The target is an unannotated protein from an Actinomycetales bacterium, and the sequence used here may be just one domain of it. The binding site spans a helix, the neighbouring strands and the start of the chain.

The target sequence: MAKAYEISVWKPHVGKRADFMKNWDEIAKIFKEIGVSDIKILEGVAGKDVGHIVIIQTFKNLTDNGKINDAIGENAKVKAWMKKHAKDDFATMISHDLYADA

The starting design, a helical minibinder of 88 residues: GPSIETRLRQNGAIVFSRQYAALARSGLDPEAVSDEQTRRAIDALAARLRERLAPVMDVDDPEVRRQIDAYARRLFRAILRHLRREAR

Folding the sequences together gives this model.
């Protein structure tokens, strides 16, 4: 079954990179509890995303990606976390893409 | 403000993801999709895209509508292609 990869690219606001990373460290734990297979948090070191943060979430396949995103949207811990962080403004999302193994 | 292309790039993945799961659960036969099923699925994708974009652009603008509809059709074709692959 072709693995699926949900990739988001973020530009941190000046002075807010550490806060953004902390937020993602927290929410990534909850996402993994729900069933996301792996989450990588990368810093762009060269090329078009230099200085950006790239989040790669891996799923067993596209069906699993859909099921887990539904579960994330219904999850009480995620809802509470989002409410707690509703006023956070630490980064701009540049892109949000979905891929599957070719 | 960001272009319609940028906004579609920011929202297409989640719209694809939710519709893909819904169609997989529905028991749709991806090898035998009727014209009615096709139209409904594309309309649902377009409606979701309009819902997500409405706070930030005029989703009733003819060019915006045209681009949303075109993207919804592309998303549906990709959904079918991958449902077929996963059924193998």
């Amino acid at each position: 079954m072709a693995k699926a990869y949900e990739i988001s690219v973020w530009k941190p606001h000046v002075g807010k990179r550490a806060d953004f990373m902390k937020n993602w460290d927290e929410i990534a734990k909850i996402f993994k509890e729900i069933g996301v297979s792996d989450i990588k948090i990368l810093e762009g070191v060269a090329g078009k995303d230099v200085g950006h943060i790239v989040i790669i979430q891996t799923f067993k396949n596209l069906t699993d990606n859909g099921k887990i995103n539904d579960a994330i949207g219904e999850n009480a811990k995620v809802k509470a976390w989002m409410k707690k962080h509703a006023k956070d403004d630490f980064a701009t999302m540049i892109s949000h893409d979905l891929y599957a193994d070719a | 403000g960001p272009s319609i292309e940028t906004r579609l790039r920011q929202n297409g993945a989640i719209v694809f993801s939710r519709q893909y799961a819904a169609l997989a659960r529905s028991g749709l036969d991806p090898e035998a999709v009727s014209d009615e099923q096709t139209r409904r699925a594309i309309d649902a994708l377009a409606a979701r895209l309009r819902e997500r974009l409405a706070p930030v652009m005029d989703v009733d603008d003819p060019e915006v509508r045209r681009q949303i509809d075109a993207y919804a059709r592309r998303l549906f074709r990709a959904i079918l292609r991958h449902l077929r692959r996963e059924a193998r």

The binder lays its first helix across the target's helical stretch from Leu62 to Asp70 and its strand from Met93 to Leu98, with some help from the third helix. Every edit below is to the binder. All structures and effects on binding are computed, and none has been tested by experiment.

In the first round, is binding enhanced by serine in place of Arg9, threonine in place of Tyr20 and asparagine in place of Arg25? No, it is predicted to be greatly diminished, with no reliable pose. Arg9 only grazes the target's strand, but Tyr20 rests on the target's Leu62 and Thr63, and Arg25 forms a salt bridge with its Asp70. The blame cannot be divided among the three.

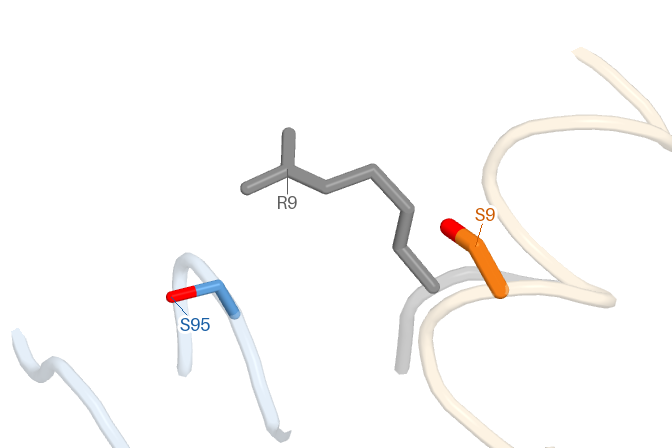
Serine in place of Arg9 near the target's Ser95, with the old side chain gray, the new one orange and target residues blue. The close-ups each come from a single predicted structure, whose polar contacts are dashed; some don't hold up in repeat predictions, and the text doesn't count them.

Does leucine in place of Gln10 leave binding intact? Yes, and the prediction improves greatly. Glutamine hydrogen-bonds to the backbone of the target's Met93, whereas leucine packs against Met93 and Ser95. Covering this patch of strand seems worth more than that one polar contact. Leu10 is carried forward.

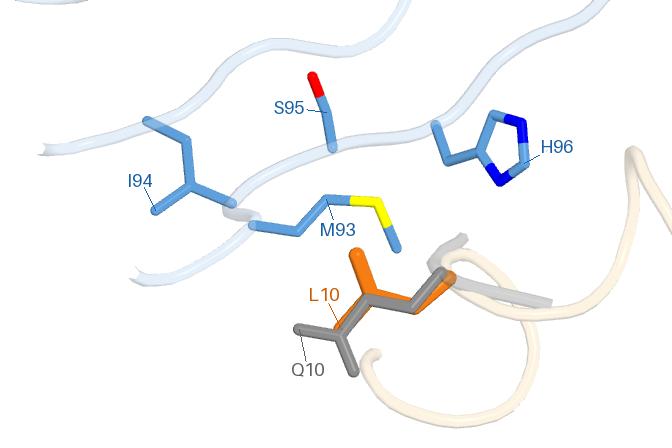
Leucine in place of Gln10, with the target's Met93, Ile94, Ser95 and His96.

What does arginine in place of Ser17 do to target engagement? It is predicted to be far weaker, and the complex cannot be modelled with confidence. The small serine hydrogen-bonds to the target's Asn65 and Asn69, so there is probably no room for a long, charged side chain.

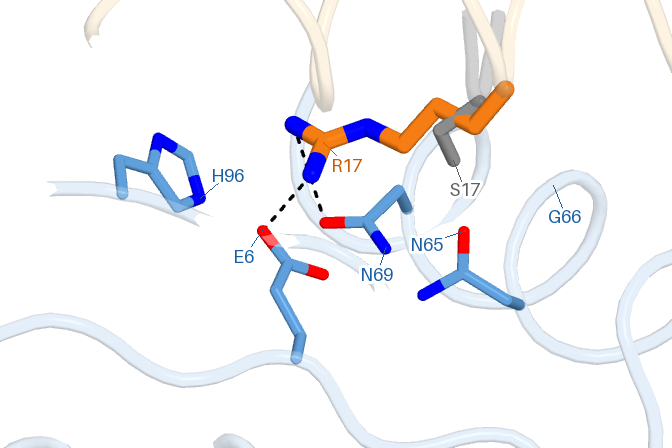
Arginine in place of Ser17, with the target's Glu6, Asn65, Gly66, Asn69 and His96.

Do phenylalanine in place of Tyr20, methionine in place of Ala21 and glutamine in place of Glu86 compromise binding? Yes, severely, according to the model, which finds no dependable pose. The original three touch the target around Leu62, Thr63 and Gly66, with Glu86 supplying hydrogen bonds. Any of the edits could be responsible.

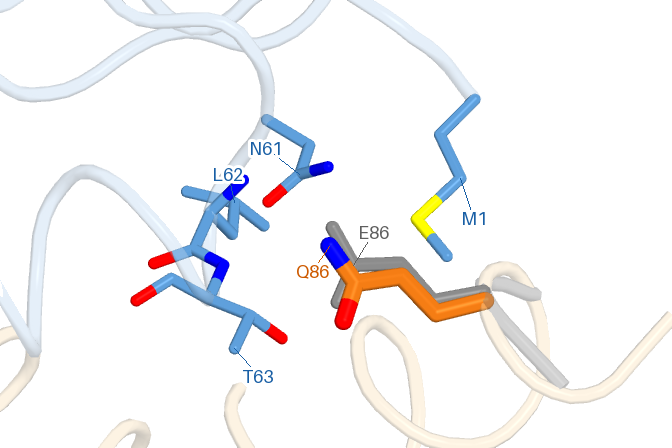
Glutamine in place of Glu86, overlaid on the earlier design's pose, with the target's Met1, Asn61, Leu62 and Thr63.

Does lysine in place of Arg25 weaken or strengthen the association? Neither, as modelled. Lysine keeps the positive charge but loses the salt bridge to the target's Asp70, suggesting that this particular pairing adds little. Arg25 stays.

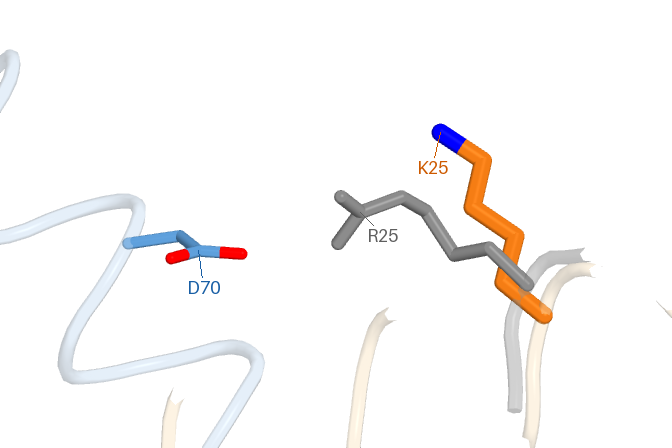
Lysine in place of Arg25, with the target's Asp70.

Is binding enhanced by glutamine in place of Leu10 and glutamate in place of Tyr20? No, predicted binding drops sharply and no convincing pose remains. Restoring glutamine undoes the earlier gain, but the starting design docks with that same residue. That points to Glu20, which probably puts a charge where a ring had covered the target's nonpolar Leu62.

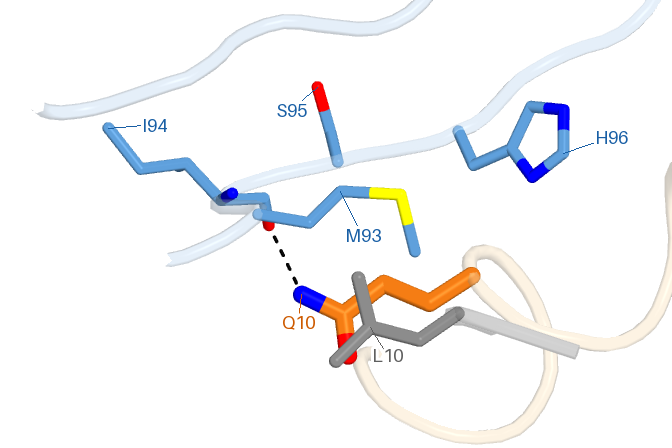
Glutamine in place of Leu10, with the target's Met93, Ile94, Ser95 and His96.

Do glycine in place of Ser17 and glutamine in place of Arg18 leave binding intact? Yes, and they are predicted to improve it. Glycine gives up serine's hydrogen bonds and only brushes the target, while glutamine trades a salt bridge with the target's Asp70 for a hydrogen bond. Binder residues 10 and 14 gain contacts with the target's His96, although Arg85 and Glu86 in the binder's third helix lose hydrogen bonds. The first helix may be settling closer, but neither edit can be credited alone. Both are kept.

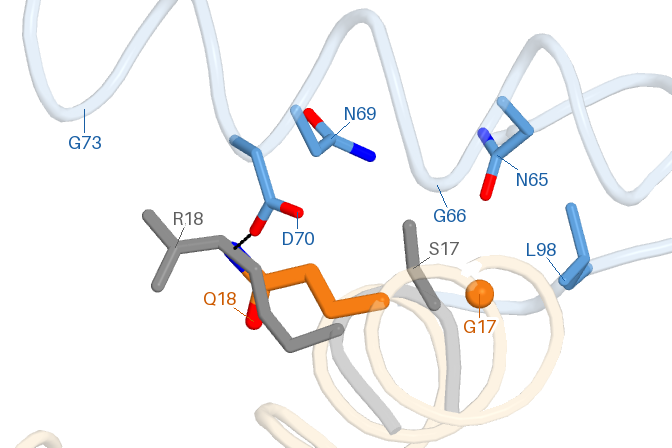
Glycine in place of Ser17 and glutamine in place of Arg18, with target residues including Asn65, Gly66, Asn69 and Asp70.

What follows from histidine in place of Leu10, phenylalanine in place of Leu49 and glutamine in place of His82? Stronger engagement is expected, and all three are carried forward. Histidine preserves leucine's packing and adds a hydrogen bond to the backbone of the target's Ile94. Position 49 has no lasting target contact either way, and position 82 still touches the target's Leu62. The new bond is a plausible cause, though this round does not isolate it.

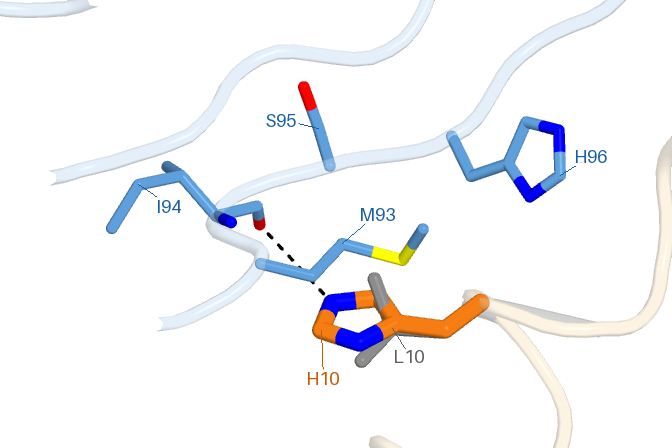
Histidine in place of Leu10, with the target's Met93, Ile94, Ser95 and His96.

Does tyrosine in place of Ala21 compromise binding? No, in the prediction it roughly matches the best design so far. The ring keeps alanine's contacts with the target's Thr63 and Gly66 and reaches Lys67. There appears to be room here but little reward for filling it, and Ala21 stays.

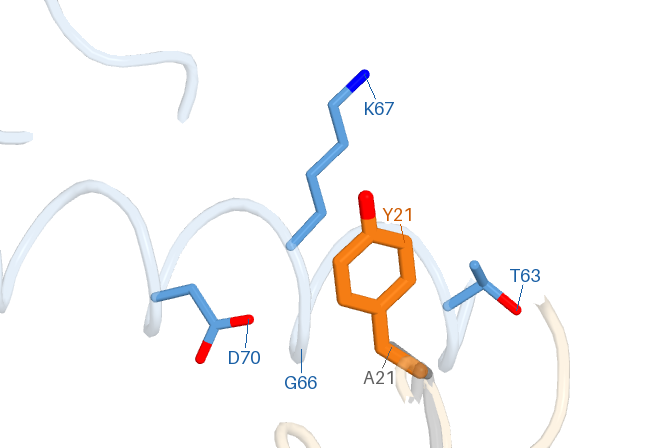
Tyrosine in place of Ala21, with the target's Thr63, Gly66, Lys67 and Asp70.

Does glutamate in place of Ala21 weaken or strengthen the association? The model has it weakening. Glutamate touches the same residues as tyrosine but brings a negative charge close to the target's Asp70. Since the larger ring is tolerated, repulsion is a likelier explanation than crowding.

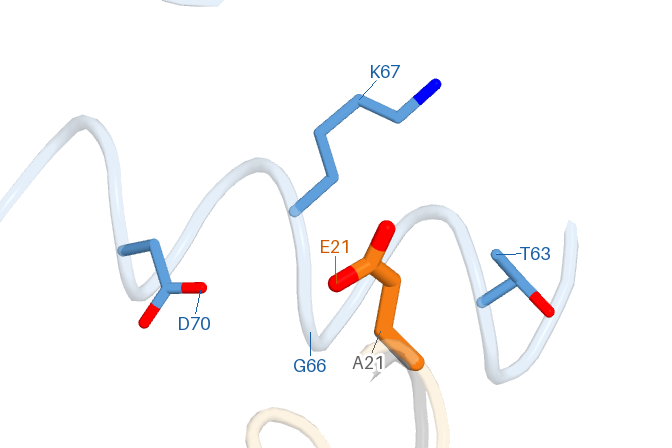
Glutamate in place of Ala21, with the target's Thr63, Gly66, Lys67 and Asp70.

Is binding enhanced by histidine in place of Phe16 and lysine in place of Glu86? No, computed binding is much diminished. Phenylalanine packs against the target's Leu62 and Leu98, while the more polar histidine barely reaches Leu98. Lysine loses what little contact Glu86 had with the start of the target chain. The lost nonpolar packing looks more important, but the charge reversal may contribute.

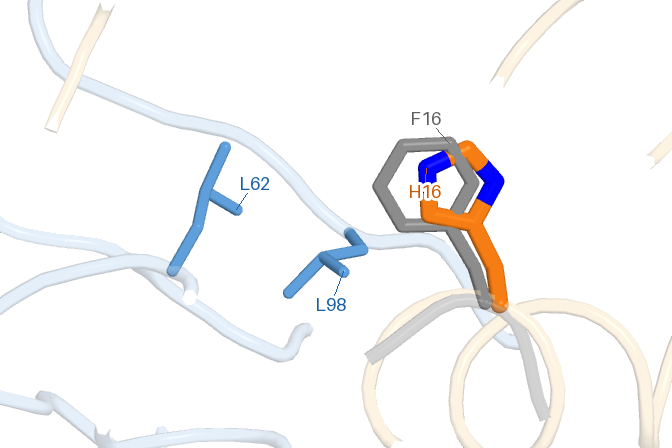
Histidine in place of Phe16, with the target's Leu62 and Leu98.

Do phenylalanine in place of Tyr20 and arginine in place of Gln82 leave binding intact? Yes, and the model favors the pair, so both are kept. Phe20 holds on to the target's Leu62 and Thr63 and adds Met1, a setting that suits a nonpolar ring. Arg82 packs on Leu62 as glutamine did, while the binder's Phe16 loses touch with that leucine. The credit cannot be split, but Phe20, part of an unsuccessful trio earlier, is evidently acceptable in this design.

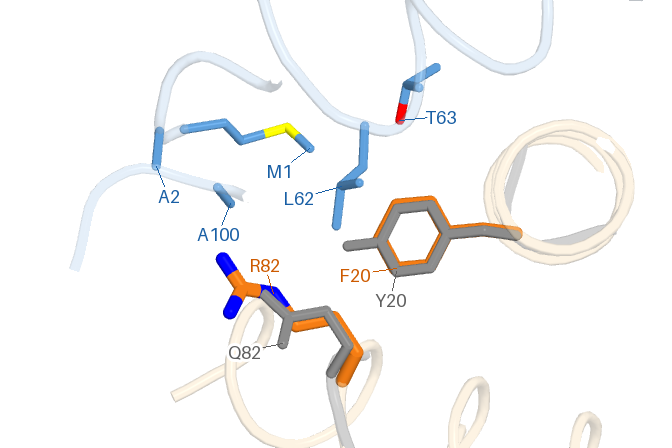
Phenylalanine in place of Tyr20 and arginine in place of Gln82, with the target's Met1, Ala2, Leu62, Thr63 and Ala100.

How do tyrosine in place of His10 and threonine in place of Ile14 affect engagement? It is predicted to be weaker. Tyrosine retains histidine's contacts with the strand, hydrogen bonds included. Threonine gains a hydrogen bond to the target's Glu6 but loses isoleucine's packing on His96. That trade may be unfavorable, though the larger ring at position 10 could also be at fault.

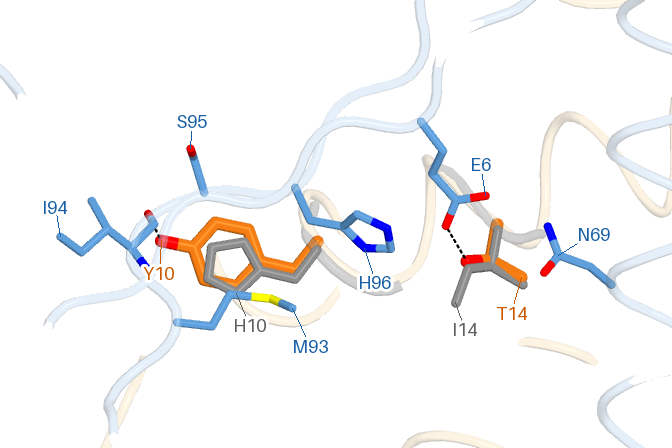
Tyrosine in place of His10 and threonine in place of Ile14, with the target's Glu6, Asn69 and Met93 through His96.

Do asparagine in place of His10 and phenylalanine in place of Arg48 compromise binding? Yes, the predicted loss is large. Asparagine still packs on the strand but lacks the hydrogen bond to the target's Ile94. Arg48, on the binder's second helix, forms a salt bridge with the target's Asp70 in the best design so far, and phenylalanine cannot replace it. A new salt bridge from the binder's Arg9 to the target's Asp97 apparently fails to compensate.

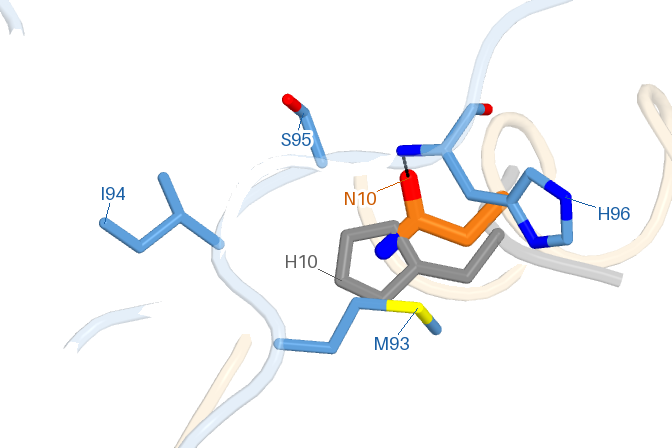
Asparagine in place of His10, with the target's Met93, Ile94, Ser95 and His96.

Does glutamine in place of Arg48, on its own, weaken or strengthen the association? It weakens the modelled association. The salt bridge to the target's Asp70 disappears, and the binder's Gln18 stops packing against that aspartate too. This single edit shows that Arg48 matters to the prediction, probably through its charge and reach.

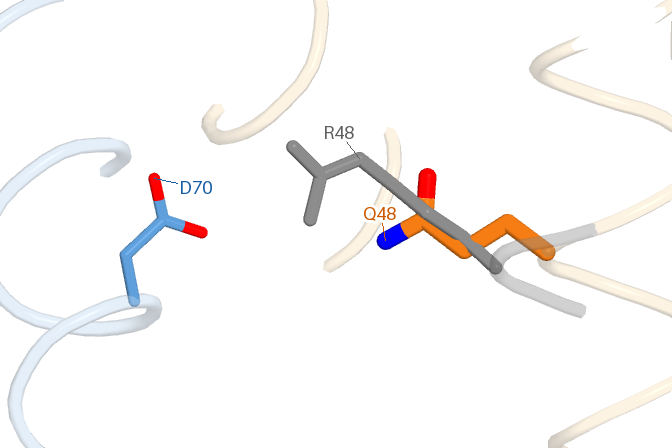
Glutamine in place of Arg48, with the target's Asp70.

Is binding enhanced by leucine in place of Ala24 and lysine in place of Arg48? No, it is predicted to be far weaker, with no trustworthy pose. Ala24 just skims the target's Thr63, so leucine may crowd it, while the shorter lysine may pair less well with the target's Asp70. The two effects cannot be separated.

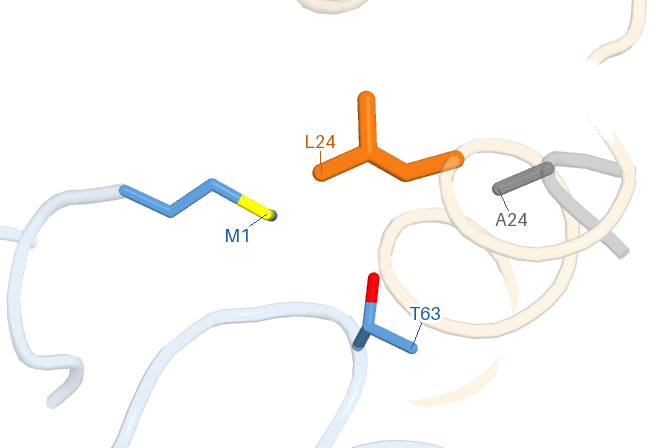
Leucine in place of Ala24, overlaid on the earlier design's pose, with the target's Met1 and Thr63.

The best design overall comes from round twelve. It carries His10, Gly17, Gln18, Phe20, Phe49 and Arg82, has a confidently modelled interface, and is predicted to bind far better than the start.

Its sequence: GPSIETRLRHNGAIVFGQQFAALARSGLDPEAVSDEQTRRAIDALAARFRERLAPVMDVDDPEVRRQIDAYARRLFRAILRRLRREAR

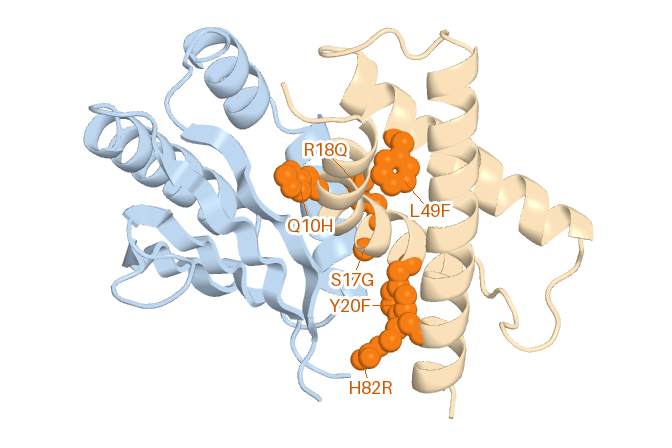
The final complex, with the target pale blue, the binder pale orange and side chains that differ from the start as orange spheres.

What does this target want from a binder? Along its strand, the predictions favor a side chain at binder position 10 that packs on Met93 and Ser95, ideally one like histidine that also hydrogen-bonds to the backbone, with a nonpolar residue at 14 against His96. Around the target's Met1, Leu62 and Leu98, they favor nonpolar rings at binder positions 16 and 20. Against its helix, they favor a very small residue at 17, and for its Asp70, arginine at 48 with glutamine at 18 alongside. They disfavor arginine at 17, a negative charge at 21 and a neutral replacement at 48. Less certainly, because those edits came in groups, they also count against more polar residues at 14, 16 and 20 and added bulk at 24.